Biochemist: Which surface of the target does this nanobody cover? The target is a DUF695 domain-containing protein from Bacteroidota, and both chains are numbered sequentially, without an antibody scheme.

Target: MKKEITPPIVENIAVAIVPEQNEENEKVWNVYLLNLRETDIEGVIISSKGYGFINNEQRNTSVLRHFIQTLPAKSYSKIEPIIEEVFALNNEYWVSFFYNNTLYDKKYVFLAESICESFFTDIPLIKKRGVLII

Starting nanobody: EVQLVESGGGLVQAGGSLRLSCAASGFTEEIERGTWYRQAPGKEREWVAAIFDIGITYYADSVKGRFTISRDNSKNTVYLQMNSLKPEDTAVYYCNVRVMSSEEDGGGYWGQGTQVTVSS

The two are predicted to dock like this:
């Protein structure tokens, strides 16, 4: 299609991947959605997919979807666990939400091999370190 | 090649109804999100309705209760049933479709638009 339509810009919405321990003291990794805005967002839909190559073989994960009716201003939600086997892939998160009668969306891509301690930073709102995309 | 074909626009009297269709082809995956936007002359494009593959629908306040978005996965088609039309609904209506393999524009693929004109 030739006609260009400028989508609304997503600001102050972040996705983070954080190492944690479960109840059995095992290391697990969890994906979080952070609302860093001063306003609530509604009808939040997150779709996740992994893709890329492992050992020269193309790999694609299943697509997972999550729904959050309301994510309050300055809050976060745990979306899903993620396993280390897929860190060799690109891990894509499409986040959609509604605010003020407007649909927003943004794609967040953790590139292959980017989920590692050398890229850790302090995660806003969460008192933990991990990989963050704003 | 992905193609979107919009149809169902036209001229209708106030209080009437129209059903828009947006048929998508060239996909190997299901439609994840179907969306309708509209743009009146000299105005900014505005979002109208959205339907997601998980069955959730959303509507702009100005059309809530009058418009119904739906889809038929067997035909890869998104519909907009517009009832109780008002002159203020006069606009070019655009379909936007996202699939899981969308890469480029972040918002999916756009149709060419179909004109809806509501006379009083």
């Amino acid at each position: 299609m030739k006609k260009e339509i400028t989508p609304p810009i997503v600001e102050n919405i972040a996705v983070a991947i954080v190492p944690e321990q479960n109840e059995e003291n095992e290391k697990v990794w969890n994906v979080y959605l952070l609302n860093l805005r001063e306003t609530d967002i509604e009808g939040v839909i997150i779709s996740s997919k992994g893709y890329g190559f492992i050992n020269n073989e193309q790999r694609n994960t299943s697509v997972l979807r999550h729904f959050i009716q309301t994510l309050p201003a300055k809050s976060y939600s745990k979306i899903e666990p993620i396993i280390e086997e897929v860190f060799a892939l690109n891990n894509e998160y499409w986040v959609s939400f509604f605010y003020n009668n407007t649909l927003y969306d943004k794609k967040y891509v953790f590139l292959a091999e980017s989920i590692c301690e050398s890229f850790f930073t302090d995660i806003p709102l969460i008192k933990k370190r991990g990989v963050l995309i704003i | 090649e992905v193609q979107l074909v919009e149809s169902g626009g036209g001229l209708v009297q106030a209080g009437g109804s129209l059903r828009l269709s947006c048929a998508a082809s060239g996909f190997t995956e299901e439609i994840e999100r179907g969306t309708w936007y509209r743009q009146a002359p000299g105005k900014e494009r505005e979002w109208v309705a959205a339907i997601f593959d998980i069955g959730i629908t959303y509507y702009a306040d100005s059309v809530k209760g009058r418009f119904t978005i739906s889809r038929d996965n067997s035909k890869n088609t998104v519909y907009l049933q517009m009832n109780s039309l008002k002159p203020e609904d006069t606009a070019v209506y655009y379909c936007n479709v996202r699939v899981m393999s969308s890469e480029e524009d972040g918002g999916g693929y756009w149709g060419q638009g179909t004109q809806v004109t509501v006379s009083s």

Structural biologist: Mostly a stretch of beta strands and their adjoining loops. The binder's CDR2 lies over the hydrophobic target residues I45, F67 and F98, while target R65 and D105 supply salt bridges. Every structure and outcome we discuss is computed, and none is measured.

Biochemist: Call the best design so far the incumbent, and compare each mutant with it. Would F52→L, in CDR2, be a stronger or a weaker candidate?

Structural biologist: Weaker, the prediction suggests. Phenylalanine rests against target I45, S96 and F98. Leucine keeps I45 but trades the others for F67, and binder D61 loses its hydrogen bonds to target N101. The broad ring probably seats the binder better.

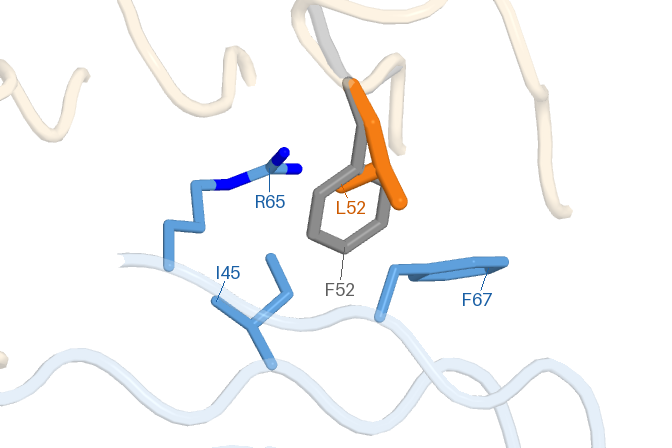
F52→L, with the old side chain gray, the new one orange, and target I45, R65 and F67 blue. Dashes in these pictures mark polar contacts in a single prediction; some don't hold up in repeat predictions, and the text doesn't count them.

Biochemist: Suppose S102→Y is introduced into CDR3. What happens to binding?

Structural biologist: It is predicted to improve, and this mutant becomes the incumbent. Serine has no lasting partner, whereas tyrosine lies against target K49, Y51, N60, T61 and V63 and hydrogen-bonds to the T61 backbone. Binder E32 also gains a salt bridge to target K49. A large ring with a polar tip seems well suited to this partly polar patch.

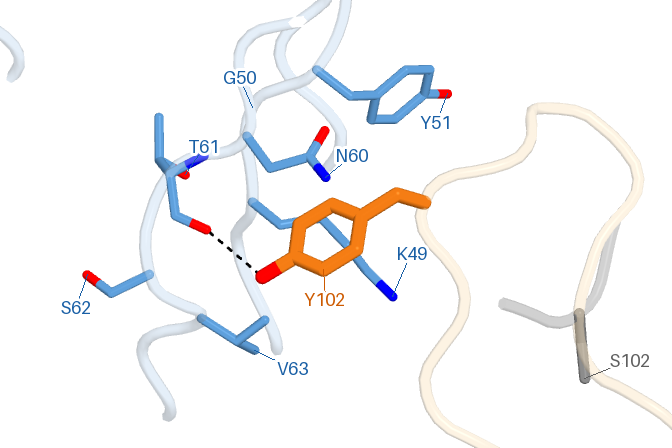
S102→Y beside target K49, Y51, N60, T61 and V63.

Biochemist: What consequence does R98→Q have, also in CDR3?

Structural biologist: Essentially none for predicted binding, so the incumbent stays. Glutamine still leans on target W94 but gives up arginine's salt bridge to target D105. That bridge may be dispensable, or new contacts from binder E32 and R33 to W94 may compensate.

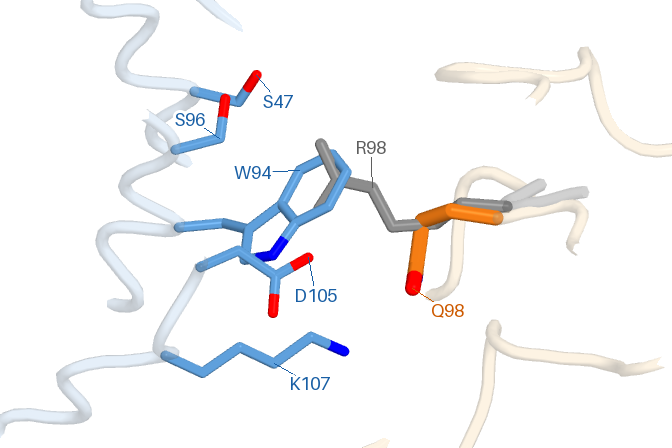
R98→Q near target W94, S96 and D105.

Biochemist: Does Y58→I, in CDR2, raise, lower or preserve binding?

Structural biologist: It lowers it in the model. Tyrosine spans target G43 and F98, while isoleucine reaches only F98. The shorter, branched side chain apparently covers this surface less well.

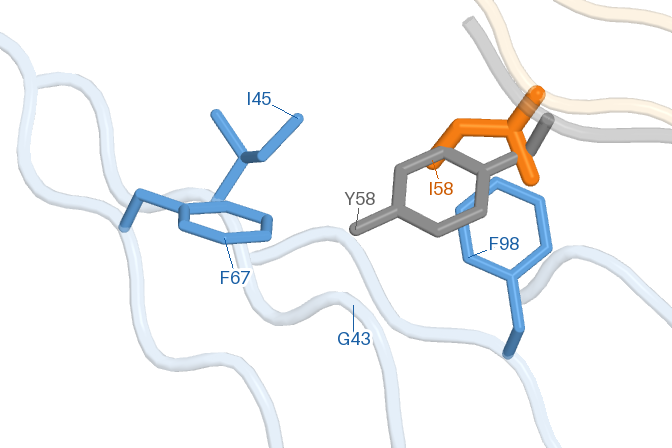
Y58→I with target G43, I45, F67 and F98.

Biochemist: Would F52→Y/I56→L/Y58→S make a stronger or a weaker candidate?

Structural biologist: Far weaker, by prediction. The original CDR2 residues together cover target G43, I45, F67, S96 and F98, but the mutant cannot be placed reliably on the target. Disturbed hydrophobic packing is a plausible cause, though no single replacement can be blamed.

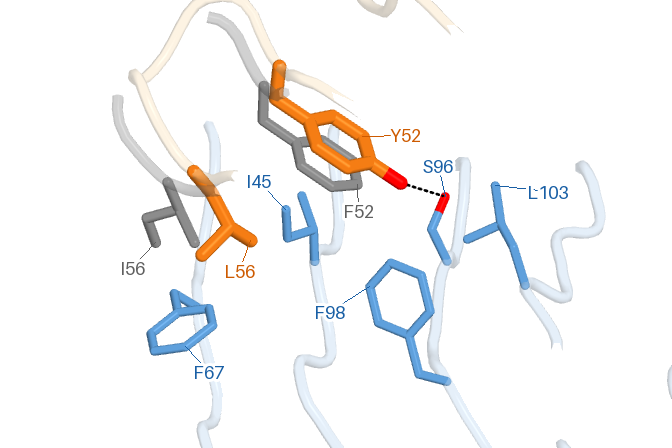
F52→Y/I56→L with target I45, F67, S96 and F98.

Biochemist: Suppose CDR2 carries I54→E. What happens then?

Structural biologist: Binding is expected to weaken greatly. Isoleucine touches target I45 and R65; glutamate keeps only R65, without forming a salt bridge despite the opposite charge. Binder D61 also loosens its hold on target N101. I infer that the site needs nonpolar packing, and that a carboxylate is costly to strip of water here.

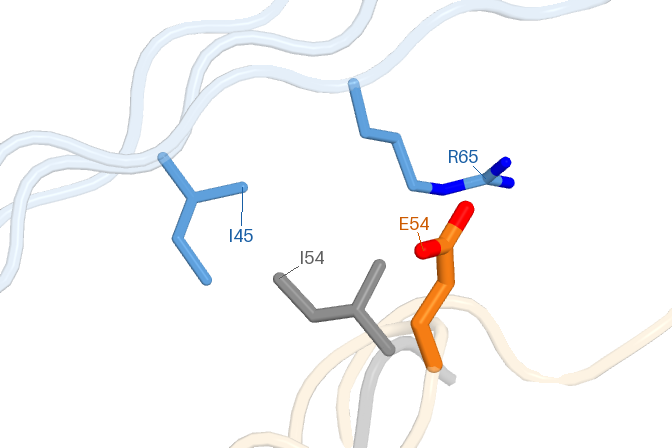
I54→E beside target I45 and R65.

Biochemist: What follows from R33→K/Y102→I/E104→K, across CDR1 and CDR3?

Structural biologist: Modelled binding becomes much weaker. Lysine 33 retains the salt bridge to target D105 but loses the packing against target L103. Isoleucine 102 holds none of tyrosine's contacts, and position 104 loses a backbone hydrogen bond to target K107. Losing the tyrosine probably matters, given its earlier benefit, but the effects are not separated.

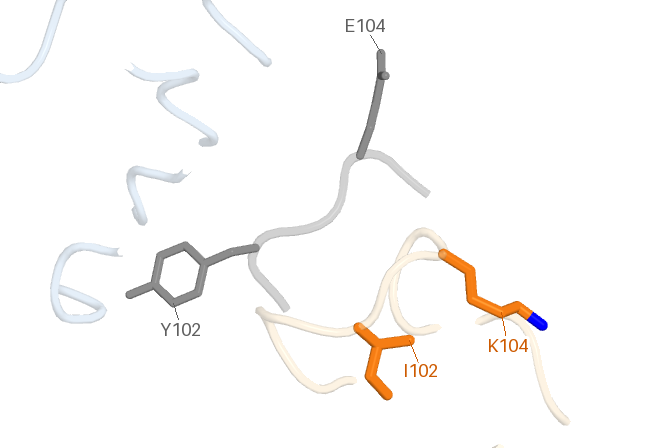
Y102→I/E104→K, with no target residue near enough to be drawn.

Biochemist: Tell me whether I56→P/R98→K/S101→P raises, lowers or preserves binding.

Structural biologist: It lowers predicted binding, and the binder shifts position. In CDR2, proline 56 still meets target F67. In CDR3, lysine 98 keeps target W94 but not the bridge to target D105, and proline 101 loses serine's backbone hydrogen bond to target K49. Prolines restrict the backbone and may reshape both loops, although the blame cannot be divided.

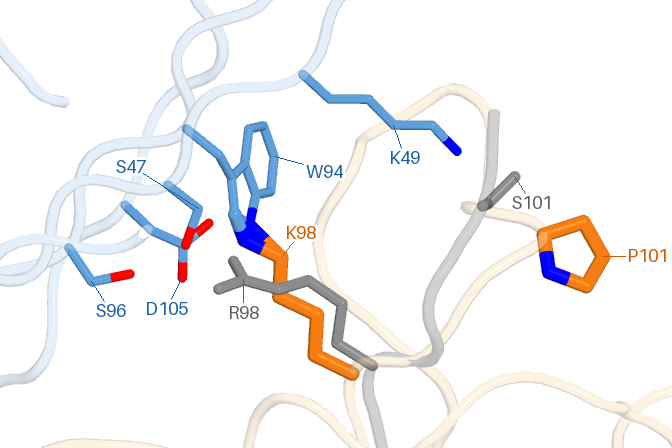
R98→K/S101→P near target K49, W94 and D105.

Biochemist: Is S101→G on its own a stronger or a weaker candidate?

Structural biologist: Weaker, it seems from the model. The backbone hydrogen bond to target K49 gives way to a glancing contact. Binder E32 loses its bridge to K49, and binder Y102 leaves target Y51 and N60, despite gains by its neighbours. Glycine may leave CDR3 too flexible at this point.

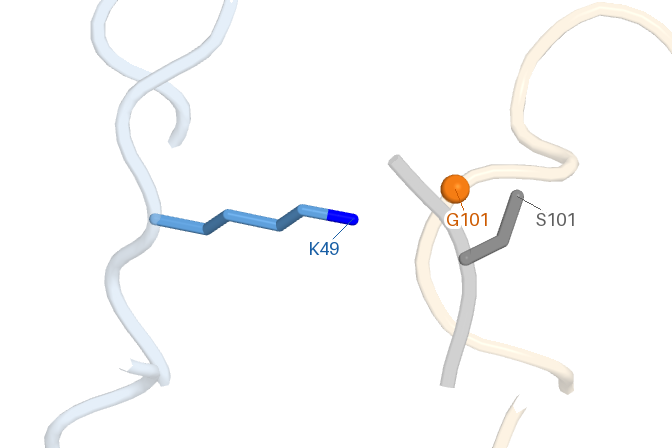
S101→G beside target K49.

Biochemist: Suppose the replacement is I54→L. How does binding respond?

Structural biologist: It is predicted to weaken. Leucine loses target I45 and only grazes R65, while binder I56 comes away from target F67. Leucine is as large as isoleucine and similarly hydrophobic, so the shape of the side chain probably counts.

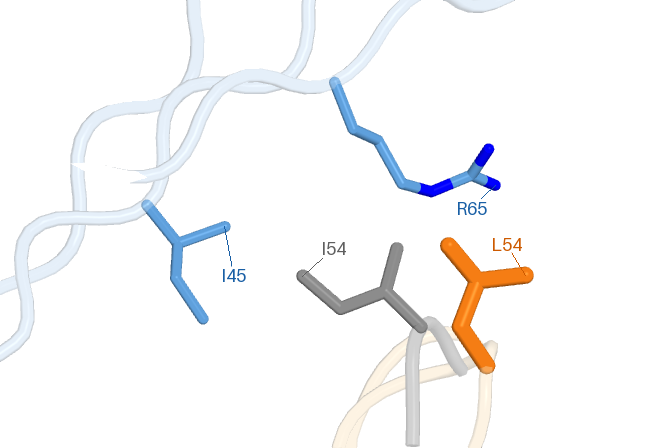
I54→L with target I45 and R65.

Biochemist: What consequence does R33→N/F52→V/Y58→N have?

Structural biologist: Computed binding becomes far weaker, and no trustworthy arrangement of the complex emerges. In the incumbent, R33 engages target L103 and D105, and both CDR2 rings press on target F98. Shortening all three presumably removes too much support, but their individual shares are unknown.

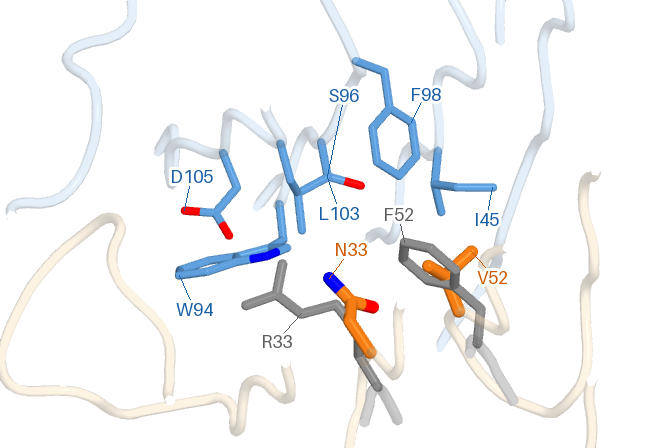
R33→N/F52→V with target I45, F98, L103 and D105.

Biochemist: Does T35→V, in CDR1, raise, lower or preserve binding?

Structural biologist: It lowers it, according to the prediction. Valine packs against target L103, which threonine only brushes. However, binder W47 loses L103, binder I54 loses target I45, and binder D61 loses its backbone hydrogen bond to target N101. The local gain seems to come at the expense of the wider fit.

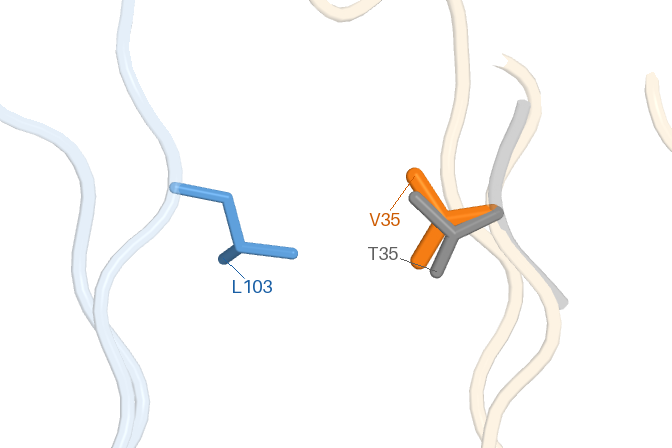
T35→V beside target L103.

Biochemist: Would E103→G, in CDR3, be a stronger or a weaker candidate?

Structural biologist: Stronger, by prediction, so it joins S102→Y in the incumbent. Glutamate has no stable contact, while glycine skims target Y51, E92 and K107, and binder A50 settles against target F98. Such light contacts explain little. Removing a negative charge near target E92 may help, as may letting the loop turn more freely.

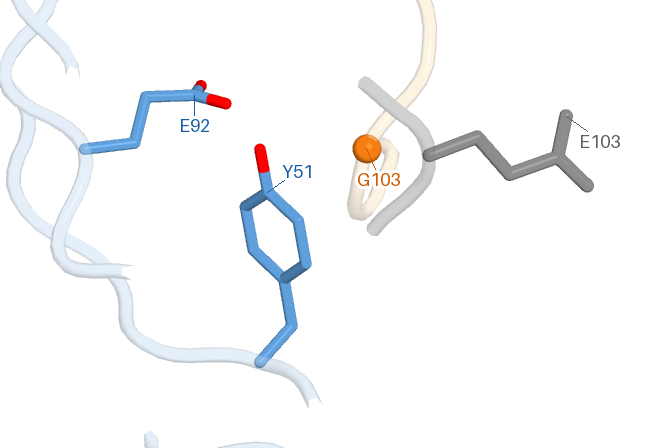
E103→G near target Y51 and E92.

Biochemist: Suppose I54→V goes into that incumbent. What happens?

Structural biologist: Binding is expected to weaken sharply. Valine keeps target R65 but exchanges I45 for F67, and binder A50 and F52 both lose target F98. With glutamate, leucine and valine all missing I45, isoleucine appears to have the particular reach and shape for this spot.

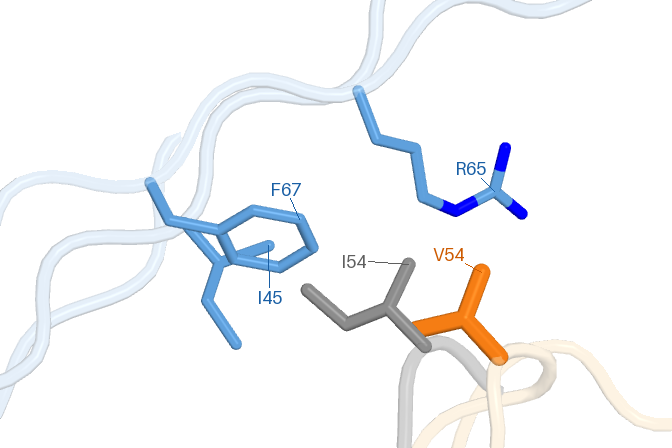
I54→V with target I45, R65 and F67.

Biochemist: What does T57→I/R98→K/M100→L do to binding?

Structural biologist: Predicted binding becomes stronger, and all three pass into the incumbent. In CDR3, leucine 100 packs against target K49 and V63, which methionine only grazes. Lysine 98 keeps target W94, but loses the bridge to target D105 and sits near the like charge of K49. Position 57, in CDR2, has no persistent contact either way. Firmer leucine packing is a plausible explanation, but no mutant isolates it.

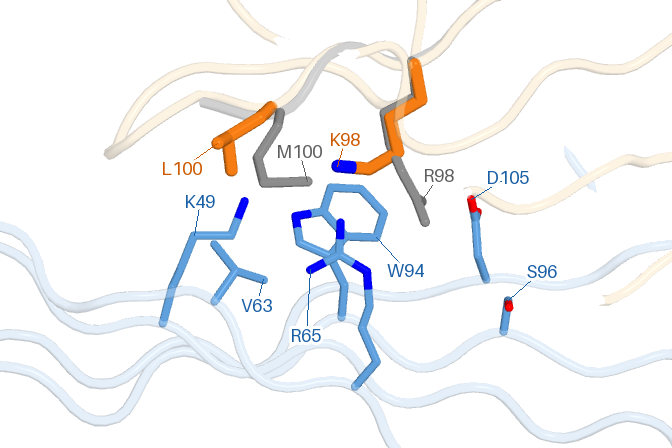
R98→K/M100→L with target K49, V63, W94 and D105.

Biochemist: Does I56→P by itself raise, lower or preserve binding?

Structural biologist: It lowers it greatly in the model. Isoleucine now touches both target I45 and F67, and proline retains only F67. The lost packing and a constrained CDR2 backbone may both contribute.

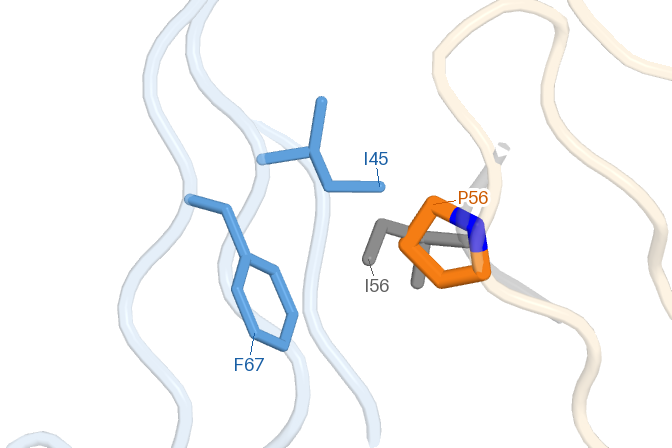
I56→P beside target I45 and F67.

Biochemist: Would G103→M be a stronger or a weaker candidate?

Structural biologist: Much weaker, the prediction indicates. Methionine reaches target W94 in place of glycine's faint contacts, and binder K98 gains a bridge to target D105. Yet binder S101 loses its hydrogen bond to target K49, and binder Y102 loses target N60. Since glycine outperforms both glutamate and methionine, small size or backbone freedom probably matters beyond charge.

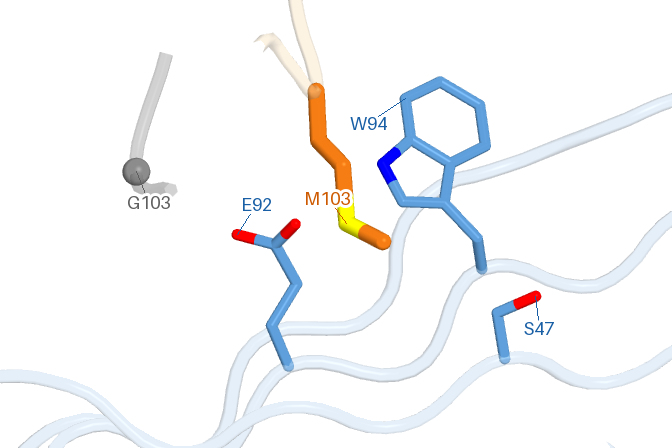
G103→M near target S47, E92 and W94.

Biochemist: Which design is best overall?

Structural biologist: The one carrying T57→I/R98→K/M100→L/S102→Y/E103→G. It is predicted to bind far better than the starting nanobody, and its interface is modelled with confidence.

Final design: EVQLVESGGGLVQAGGSLRLSCAASGFTEEIERGTWYRQAPGKEREWVAAIFDIGIIYYADSVKGRFTISRDNSKNTVYLQMNSLKPEDTAVYYCNVKVLSYGEDGGGYWGQGTQVTVSS

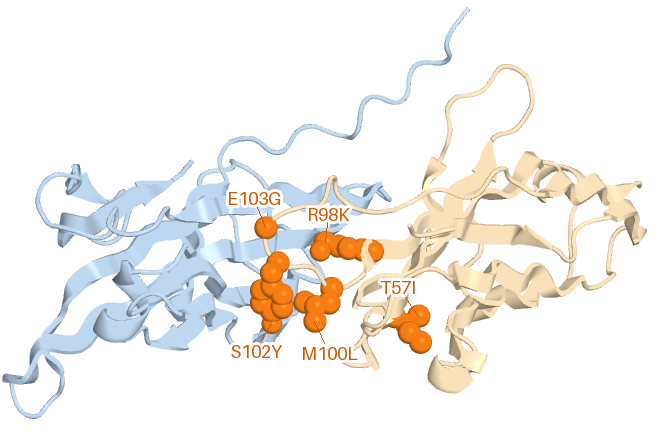
The whole final complex, with the target pale blue, the binder pale orange, and side chains that differ from the start as orange spheres.

Biochemist: So what does this target want from a binder?

Structural biologist: The predictions favor a closely fitted hydrophobic CDR2 over target I45, F67 and F98, with aromatic rings at binder 52 and 58 and isoleucines at 54 and 56. Around that core, binder R33 pairs with target D105, binder E32 with target K49 and R65, and binder D53 with R65, while framework W47 and D61 hold target N101.

In CDR3 they favor tyrosine at 102 against target K49, Y51, N60 and T61, flanked by serine at 101 and glycine at 103. Position 98 seems more tolerant, with arginine, glutamine and lysine all reaching target W94. Leucine 100, isoleucine 57 and lysine 98 are supported only as a group.

They argue against shrinking the CDR2 rings, putting a charge or even a similar aliphatic residue at 54, and placing valine at 35, proline at 56, glycine at 101 or a long side chain at 103. A new contact is not favored when it unseats those already holding the interface.